# Substitutions in a minibinder against the dehydratase FabZ

The target is 3-hydroxyacyl-[acyl-carrier-protein] dehydratase FabZ.

Target sequence: MDIREIQAALPHRYPMLLVDRVLEVSDDHIVAIKNVTINEPFFNGHFPHYPVMPGVLIMEALAQTAGVLELSKEENKGKLVFYAGMDKVKFKKQVVPGDQLVMTATFIKRRGTIAVVEARAEVDGKLAASGTLTFACGQ

Starting minibinder, the first parent: SRRAREIERRMRRYIEEYIRGAGLDIEVESVEVEEDGEYIKIRAVFRARDGDRVYRAPKSFRVSKDAEHELRYIAIFLARHANPQLLHEIEESR

Co-folded model of the target and the binder:
Amino acid sequence: MDIREIQAALPHRYPMLLVDRVLEVSDDHIVAIKNVTINEPFFNGHFPHYPVMPGVLIMEALAQTAGVLELSKEENKGKLVFYAGMDKVKFKKQVVPGDQLVMTATFIKRRGTIAVVEARAEVDGKLAASGTLTFACGQ
Amino acid sequence: SRRAREIERRMRRYIEEYIRGAGLDIEVESVEVEEDGEYIKIRAVFRARDGDRVYRAPKSFRVSKDAEHELRYIAIFLARHANPQLLHEIEESR
């Protein structure tokens, strides 16, 4: 799934779209990537002499990855995804310009409009961030 | 705990600063923080306006205690996701 297909699923655009390509997608599992470059706007002020991606923005990228899977489903076309909560959030390896985030989201529960997702982001096979995300999908 | 109350005050301050600086049409109604083992649990309730409608937007974020340096970014994240204008802007750009 390329960027045009991602933009067809997600409403996010520059500078808040944080998913570059989908590598794998199934009914309950998605793997996507984001290339982190020196030109990312979130490095402005974070930090002037040591650019590091804020951990919360890694979590936003994971939320968008889960959103790509959910909003690409036919039954969810035209709906919106609403963040309700994040749980067990951990930040490990720092993410810097030149890194590629490999983002994995697995839907572990769907009930009505509510979905629960376990997500992780890795750089070079090492954990950068992880958490459990709760979404509502509807209009 | 005394640490939880300090984090509550910081989070409320960060949220209010962001709302004011970004001109968001929302208000923070409450911020509650508790320590839960290795985690800090942050629960914020926003009062949001969408046209003539006013509603409550509860948001939560439970993060490892060693991520205290992320509190300002968490505050921004919670406020942004409580803002109905964000959803309108996203929808229109599609």
């Amino acid at each position: 799934m390329d960027i045009r297909e991602i933009q067809a699923a997600l409403p996010h655009r520059y500078p808040m779209l944080l998913v570059d390509r989908v590598l794998e997608v199934s009914d309950d599992h998605i793997v996507a990537i984001k290339n982190v470059t020196i030109n990312e706007p979130f490095f402005n002020g974070h930090f002037p002499h040591y650019p590091v991606m804020p951990g919360v923005l890694i979590m936003e990228a994971l939320a968008q990855t889960a959103g790509v899977l959910e909003l690409s489903k036919e039954e969810n076309k035209g709906k919106l995804v609403f963040y309700a909560g994040m749980d067990k959030v951990k930040f490990k390896k720092q993410v810097v310009p030149g890194d590629q985030l490999v983002m994995t989201a697995t839907f572990i529960k769907r009930r009505g409009t509510i979905a629960v997702v376990e997500a992780r982001a890795e750089v070079d096979g090492k954990l950068a961030a992880s958490g459990t995300l709760t979404f509502a999908c509807g209009q | 705990s005394r640490r939880a109350r300090e984090i509550e005050r910081r989070m409320r301050r960060y949220i209010e600063e962001y709302i004011r600086g970004a001109g968001l049409d929302i208000e923070v109604e409450s911020v509650e923080v508790e320590e839960d083992g290795e985690y800090i649990k942050i629960r914020a309730v926003f009062r949001a306006r969408d046209g003539d409608r006013v509603y409550r937007a509860p948001k939560s974020f439970r993060v490892s205690k060693d991520a205290e340096h992320e509190l300002r970014y968490i505050a921004i994240f919670l406020a942004r996701h409580a803002n109905p204008q964000l959803l309108h802007e996203i929808e229109e750009s599609r």

Every structure and every outcome below is computed, with binding judged from a modelled interface, and none has been measured.

## 1. Design p.Arg80Pro

The p.Arg80Pro change seems to hurt predicted binding badly, and the parent stays as it is. Arg80 sits in helix 2 of the binder, where its side chain lies against the target's Met16. With Pro80 the model no longer settles on a reliable placement, so no new contact can be read. A likely reason is that proline fits poorly inside a helix, which would disturb more than this one contact.

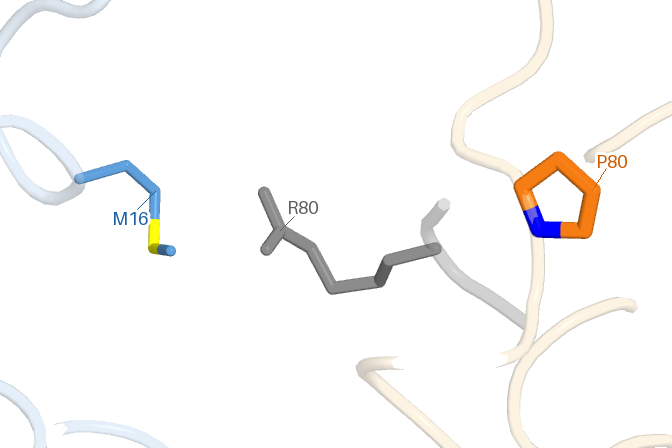
Close-up of p.Arg80Pro, with the old side chain in gray, the new one in orange and the target's Met16 in blue. Only one of the repeated predictions is pictured each time, with dashes for its possible hydrogen bonds; the description keeps to bonds found in a majority of the models.

## 2. Design p.Tyr39Ser, p.Ala67Glu, p.Ser93Leu

Variant p.Tyr39Ser, p.Ala67Glu, p.Ser93Leu is annotated as affinity-lowering by the prediction, and the parent is kept. In the parent, Tyr39 on strand 2 of the binder rests against the target's Lys88 and Lys90; Ser39 holds neither. Glu67, in a loop, still meets the target's Phe91 as Ala67 did. Ser93, near the end of helix 2, only grazes the target's Arg13, and Leu93 loses even that.

The whole binder also shifts in the model. Backbone hydrogen bonds from Arg62 to Lys88 and from Ser64 to Val89 disappear, as does the packing of Ile90 against Pro11. Serine is probably too small to replace the tyrosine ring, but the three substitutions cannot be separated here.

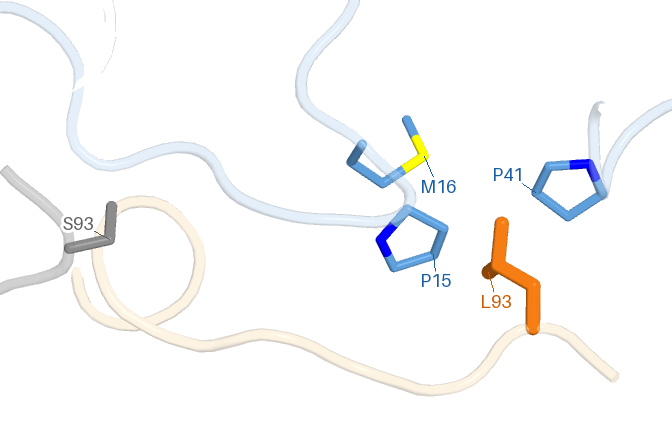
Close-up of p.Ser93Leu, with the old binder laid onto the new pose and the target's Pro15, Met16 and Pro41 drawn.

## 3. Design p.Glu70Met, p.Ile90Val

It would seem that p.Glu70Met with p.Ile90Val leaves predicted affinity for the target lower, so the parent remains. Glu70, in helix 2 of the binder, uses its side chain to hydrogen-bond to the backbone of the target's Gly55 and Val56, and it also packs against both and Phe91. Met70 keeps that packing and adds Pro54, but the hydrogen bonds are gone. Farther along the helix, Ile90 covers the target's Pro11 and His12, while the smaller Val90 just reaches Pro11. The loss of polar pairing at position 70 may matter most, though the pair does not prove it.

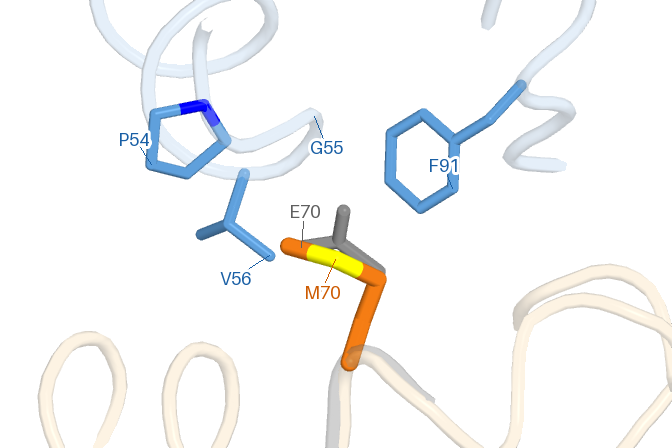
Close-up of p.Glu70Met, with the target's Pro54, Gly55, Val56 and Phe91 drawn.

## 4. Design p.Lys59Ala, p.Leu78Phe, p.Glu91Ile

Together, p.Lys59Ala, p.Leu78Phe and p.Glu91Ile appear to impair predicted binding to the target severely, and none is carried forward. Lys59, on strand 3 of the binder, hydrogen-bonds through its side chain to the backbone of the target's Tyr83. Ala59 has no side chain able to do this and only skims Ala84. Position 78, in helix 2, has no steady contact with either residue. Glu91, in the same helix, has a faint contact with the target's Pro11 that Ile91 loses, and the neighbouring Ile90 comes away from Pro11 too. The missing hydrogen bond is a plausible cause, but this trio does not isolate it.

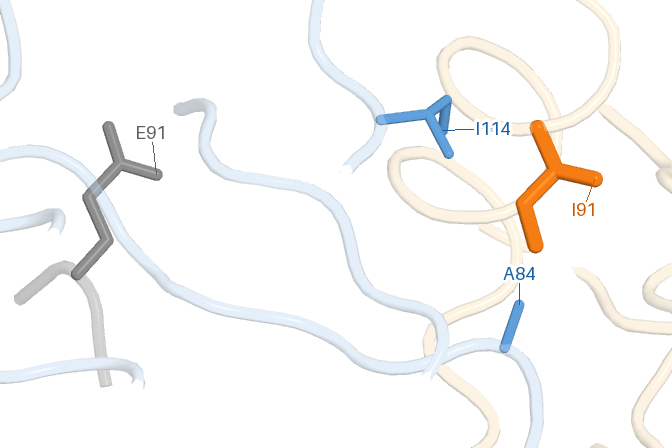
Close-up of p.Glu91Ile, with the old binder laid onto the new pose and the target's Ala84 and Ile114 drawn.

## 5. Design p.Phe77Lys

The p.Phe77Lys change seems to hurt predicted binding, and the parent is unchanged. Phe77, in helix 2 of the binder, packs against the target's Val56 and Met86. On paper Lys77 does more: it touches Val56, Tyr83 and Met86 and forms a salt bridge with the target's Glu60. The contact list therefore does not explain the result. One inference is that a charged side chain is costly among largely nonpolar neighbours, and that a single salt bridge does not repay the loss of the aromatic ring.

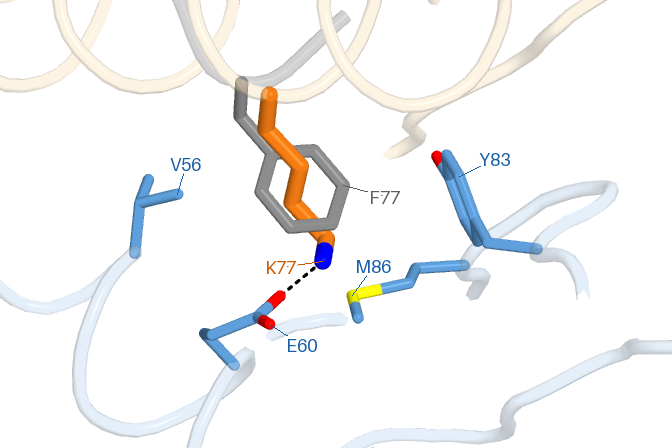
Close-up of p.Phe77Lys, with the target's Val56, Glu60, Tyr83 and Met86 drawn.

## 6. Design p.His69Tyr, p.Tyr73Asn, p.Leu78Met

Variant p.His69Tyr, p.Tyr73Asn, p.Leu78Met is annotated as affinity-enhancing by the prediction, and all three substitutions enter the new parent. All lie in helix 2 of the binder. Tyr73 packs against the target's His46, Pro54 and Val56, whereas the smaller Asn73 keeps only Val56. Tyr69 and Met78 gain light contacts, with Phe91 and Tyr83 respectively, where His69 and Leu78 had none. The hydrogen bond from Glu70 to the backbone of Val56 is lost, while the one to Gly55 remains. On balance these contacts do not account for the gain, and no single substitution can be credited.

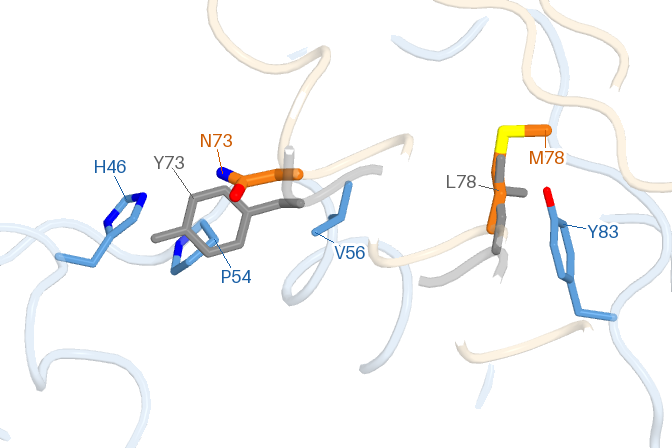
Close-up of p.Tyr73Asn and p.Leu78Met, with the target's His46, Pro54, Val56 and Tyr83 drawn.

## 7. Design p.Glu70Leu, p.Leu87His

It would seem that p.Glu70Leu with p.Leu87His leaves predicted affinity for the target much lower, and the parent stands. In the parent, the binder's Glu70 hydrogen-bonds to the backbone of the target's Gly55 and packs against Phe91. Leu87, farther along helix 2, packs against the target's Phe82. The model finds no dependable placement for the new pair, so their contacts cannot be compared. Leucine cannot form the hydrogen bond that glutamate makes, which may contribute, but the share of each substitution is unknown.

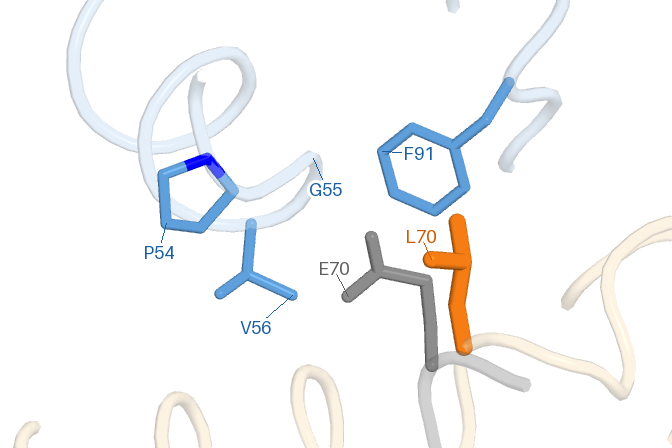
Close-up of p.Glu70Leu, with the target's Pro54, Gly55, Val56 and Phe91 drawn.

## 8. Design p.Glu70Asp, p.Arg94Lys

The pair p.Glu70Asp and p.Arg94Lys appears to impair predicted binding to the target, and the parent is retained. Asp70 keeps the negative charge of Glu70 but loses its steady contacts with the target's Gly55 and Phe91, perhaps because its side chain is shorter. Arg94, in the binder's final loop, packs against the target's Pro11 with its charge close to the like-charged Arg13; Lys94 touches both. Elsewhere, Phe61 gains Val56 while Asn73 loses it. The pair leaves open which substitution is responsible.

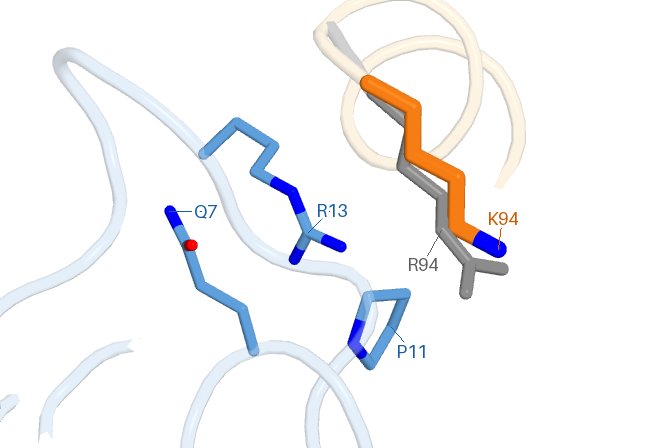
Close-up of p.Arg94Lys, with the target's Gln7, Pro11 and Arg13 drawn.

## 9. Design p.Arg62Met, p.Asn73Gly, p.Arg94Lys

The p.Arg62Met, p.Asn73Gly, p.Arg94Lys change seems to hurt predicted binding badly, and the parent holds. Arg62, on strand 3 of the binder, forms a salt bridge with the target's Asp87, while its backbone bonds to Met86, Lys88 and Val89. Met62 preserves the backbone bonds and packs against Asp87 and Lys88, but it has no charge to offer Asp87. Gly73 only brushes Val56, and Lys94 finds no steady partner this time. Phe77 also loses Val56, and Ile90 loses His12 and Met16. Losing the salt bridge is a reasonable suspect, not an isolated cause.

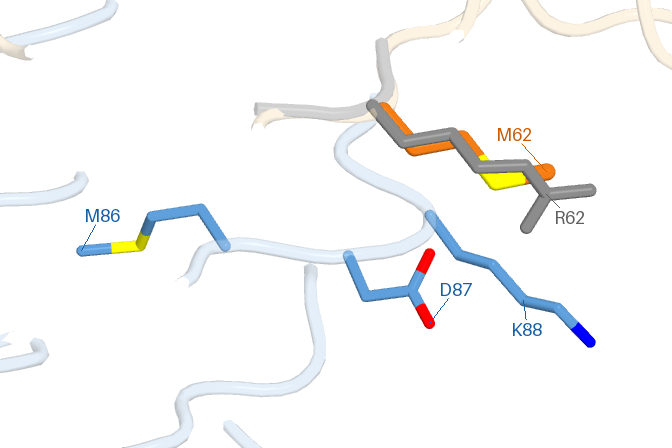
Close-up of p.Arg62Met, with the target's Met86, Asp87 and Lys88 drawn.

## 10. Design p.Glu6Arg, p.Pro84Ala

Variant p.Glu6Arg, p.Pro84Ala is annotated as affinity-enhancing by the prediction, and both substitutions join the parent. Position 6, in helix 1 of the binder, has no steady target contact before or after. Pro84, in helix 2, has none either, and Ala84 just grazes the target's Phe82. The larger differences are nearby: Gln85 now packs against Phe82, and His88 against Leu80 and Phe82, while Ile90 gives up Pro11, His12 and Met16. Alanine suits a helix better than proline, which may help this segment settle, but the contribution of p.Glu6Arg is not separated.

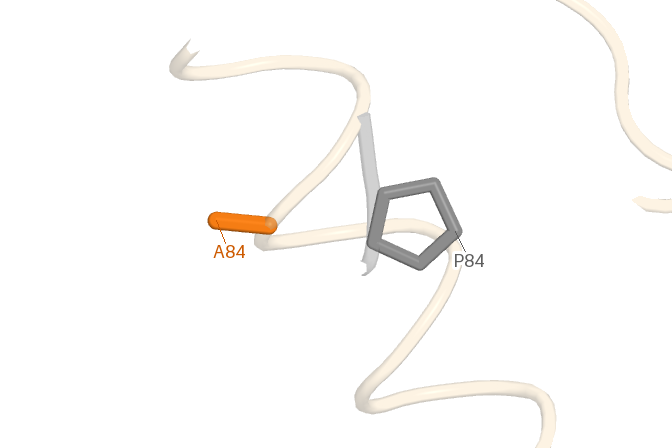
Close-up of p.Pro84Ala, with no target residue close enough to be drawn.

## 11. Design p.Arg80Trp, p.His88Phe

It would seem that p.Arg80Trp with p.His88Phe leaves predicted affinity for the target about where it was, and the parent is not replaced. Arg80 has only a faint contact with the target's Met16 in this parent, and Trp80 has no lasting one. Phe88 packs against the target's Leu80 and Phe82 just as His88 does; both side chains are aromatic, which may be why the exchange is tolerated. Val63 gains Phe91, and Glu70 regains its hydrogen bond to the backbone of Val56, without a predicted benefit overall.

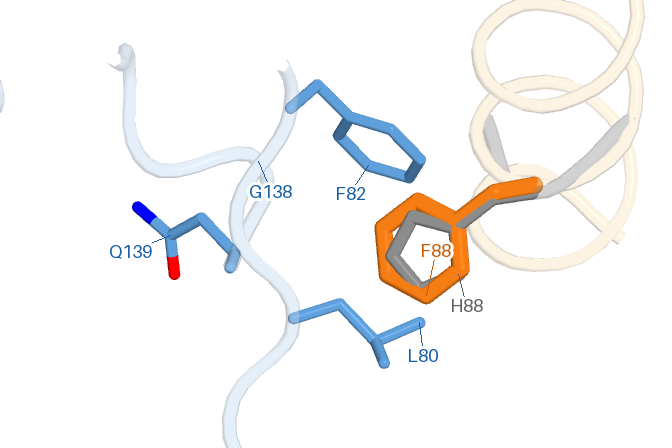
Close-up of p.His88Phe, with the target's Leu80, Phe82, Gly138 and Gln139 drawn.

## 12. Design p.Lys59Glu

The p.Lys59Glu substitution appears to impair predicted binding to the target severely, and the parent is kept. The side chain of the binder's Lys59 hydrogen-bonds to the backbone of the target's Tyr83 and packs against that residue. Glu59, with the opposite charge, loses the hydrogen bond and retains only a glancing contact. Next to it, Ser60 loses its backbone bond to Ala84. This design tests position 59 alone, and the lost hydrogen bond is the likeliest explanation.

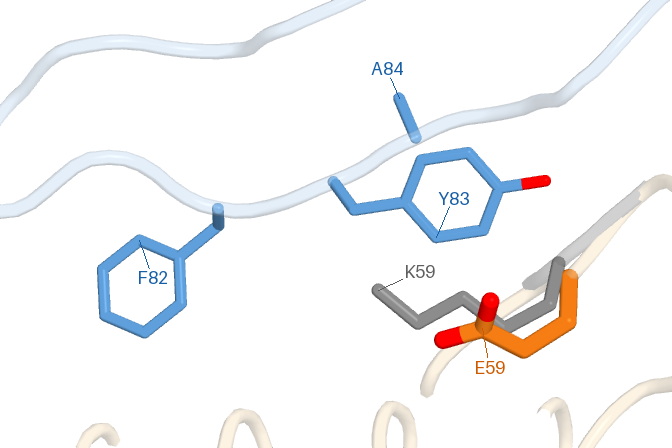
Close-up of p.Lys59Glu, with the target's Phe82, Tyr83 and Ala84 drawn.

## 13. Design p.Glu70Asp

The p.Glu70Asp change seems to hurt predicted binding on its own, and the parent stays. As in the earlier pair, Asp70 loses the side-chain hydrogen bond to the backbone of the target's Gly55 and the packing against Phe91. Charge is conserved, so the shorter side chain is the probable reason.

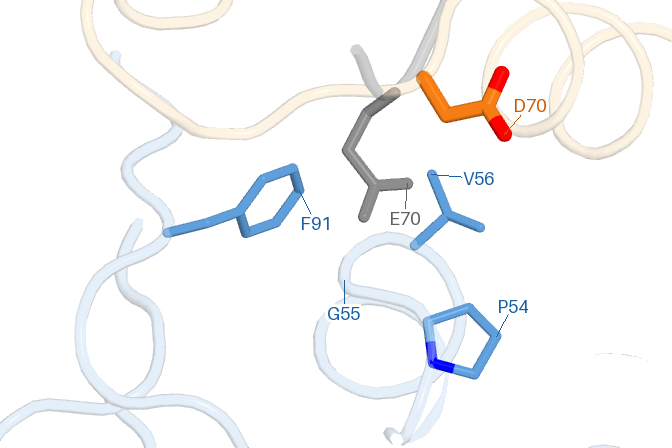
Close-up of p.Glu70Asp, with the target's Pro54, Gly55, Val56 and Phe91 drawn.

## 14. Design p.Asn73His, p.Phe77Tyr

Variant p.Asn73His, p.Phe77Tyr is annotated as affinity-preserving by the prediction, and the parent is not replaced. His73 extends from the target's Val56 to His46 and Pro54 as well. Tyr77 keeps the contacts of Phe77 with Val56, Glu60, Tyr83 and Met86, and adds a hydrogen bond to Glu60. Keeping an aromatic ring at position 77 may explain why little is lost; why the added contacts bring no gain is not clear.

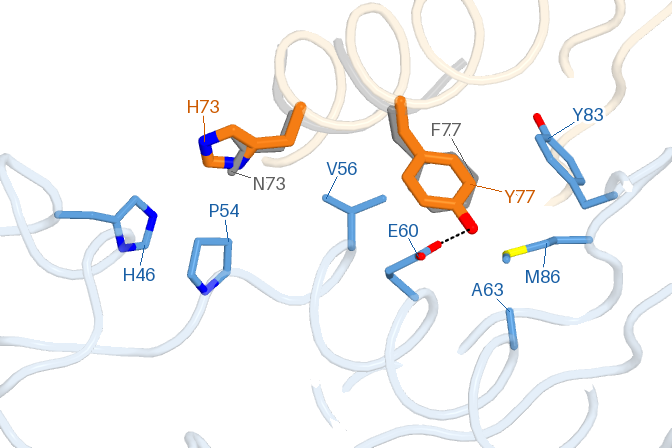
Close-up of p.Phe77Tyr and p.Asn73His, with the target's His46, Pro54, Val56, Glu60, Ala63, Tyr83 and Met86 drawn.

## 15. Design p.Tyr39Ile

It would seem that p.Tyr39Ile leaves predicted affinity for the target lower, and the parent remains. Ile39 loses the contacts that Tyr39 makes with the target's Lys88 and Lys90. Elsewhere, Glu70 gains Val56 and Arg80 gains Met16, while Ile74 loses Val56. Isoleucine is nonpolar but has no aromatic ring, so the ring is probably what suits these two lysines.

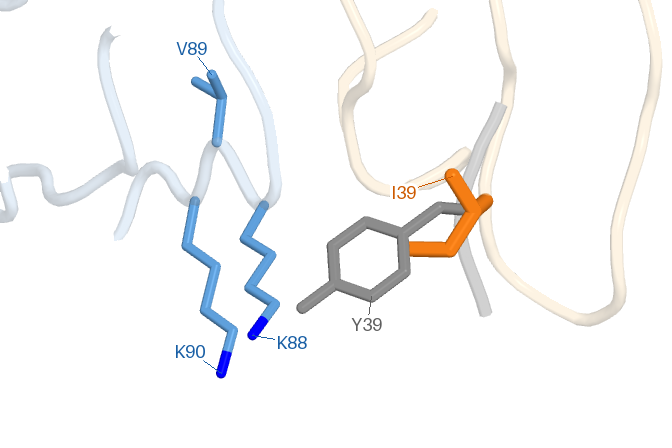
Close-up of p.Tyr39Ile, with the target's Lys88, Val89 and Lys90 drawn.

## 16. Design p.Ser60Met

The p.Ser60Met substitution appears to have next to no effect on predicted binding to the target, and the parent is not replaced. Residue 60, on strand 3 of the binder, bonds through its backbone to the target's Ala84 and Met86, and Met60 preserves both bonds. Its longer side chain also packs against Gly85 and Asp87. The backbone seems to do the main work here, which would explain why the side chain can change.

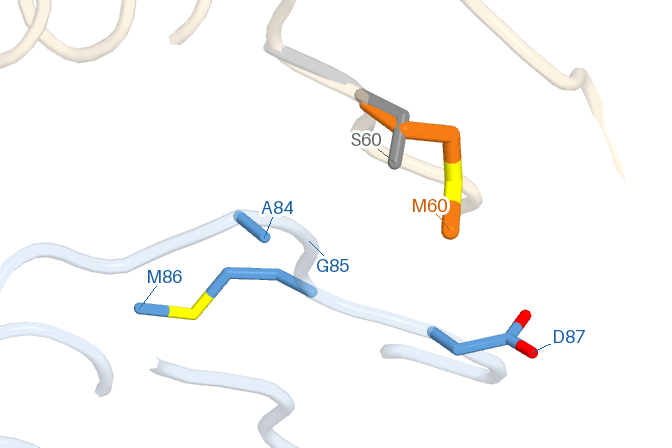
Close-up of p.Ser60Met, with the target's Ala84, Gly85, Met86 and Asp87 drawn.

## 17. Design p.Phe61Met, p.Arg62Tyr

The p.Phe61Met, p.Arg62Tyr change seems to hurt predicted binding badly, and the parent stands. Phe61, on strand 3 of the binder, packs against the target's Met86 and Val89; Met61 trades Val89 for Val56. Tyr62 keeps the backbone bonds and the packing against Asp87, but not the salt bridge. Tyr39 also loses Lys90, and Asn73 loses Val56. The missing charge pair again fits the result, although p.Phe61Met may share in it.

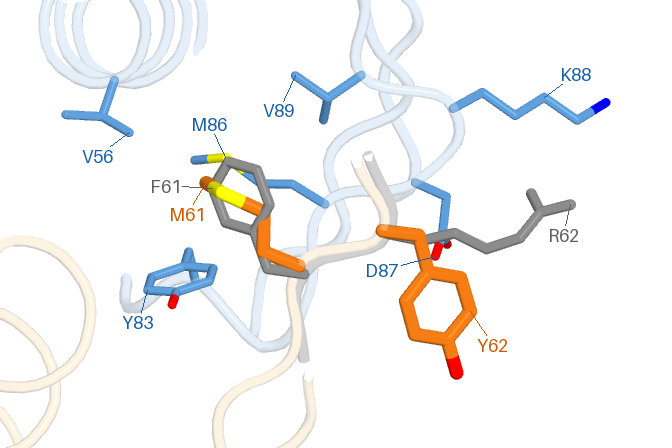
Close-up of p.Arg62Tyr and p.Phe61Met, with the target's Val56, Tyr83, Met86, Asp87, Lys88 and Val89 drawn.

## 18. Design p.Tyr14Trp

Variant p.Tyr14Trp is annotated as affinity-enhancing by the prediction, and it becomes the parent. Position 14 lies in helix 1 of the binder and has no steady target contact with either residue. The differences appear elsewhere: Val63 gains the target's Phe91, and Glu70 gains packing against Gly55 and a hydrogen bond to the backbone of Val56. Any effect must be indirect, and the contacts do not show how it arises.

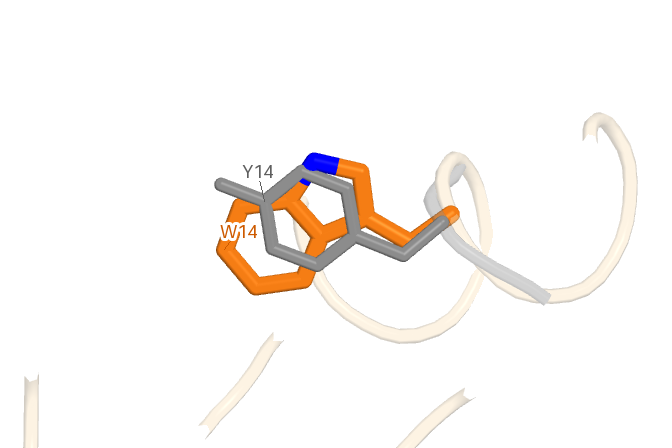
Close-up of p.Tyr14Trp, with no target residue close enough to be drawn.

## The final design

The last parent is the best design overall, predicted to bind far better than the starting one. It carries p.Glu6Arg, p.Tyr14Trp, p.His69Tyr, p.Tyr73Asn, p.Leu78Met and p.Pro84Ala.

Final sequence: SRRARRIERRMRRWIEEYIRGAGLDIEVESVEVEEDGEYIKIRAVFRARDGDRVYRAPKSFRVSKDAEYELRNIAIFMARHANAQLLHEIEESR

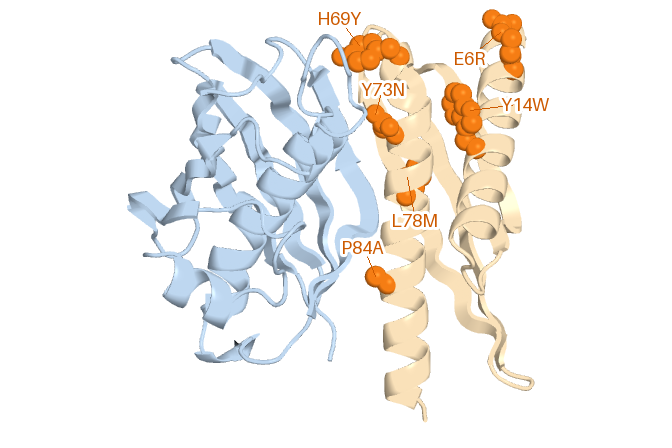
The whole final complex, with the target in pale blue, the binder in pale orange and the side chains that differ from the start as orange spheres.

## What this target wants from a binder

The predictions favor a binder that pairs strand 3 with the target's strand segment from Ala84 to Val89 and lays helix 2 over Val56 and its neighbours.

On the strands, position 59 calls for a lysine that can hydrogen-bond to the backbone of Tyr83; glutamate alone is predicted to be very damaging, and alanine fails in company. Position 62 favors arginine, opposite Asp87. Both uncharged replacements fall in heavily weakened designs, but always alongside other substitutions. Position 39 favors tyrosine against Lys88 and Lys90, since serine (in a trio) and isoleucine (alone) both lose those contacts. Position 60 is more permissive, because its backbone makes the key bonds.

On helix 2, position 70 wants glutamate: aspartate alone is predicted to be worse, and methionine and leucine fare no better in pairs. Position 77 favors an aromatic side chain over lysine, and position 88 accepts histidine or phenylalanine. Position 73 is less settled, with asparagine and histidine both appearing in designs that hold up.

The predictions advise against proline at position 80, and against judging a substitution by its contact count alone. The extra contacts of Lys77 come with a worse prediction, while p.Tyr14Trp improves it without touching the target.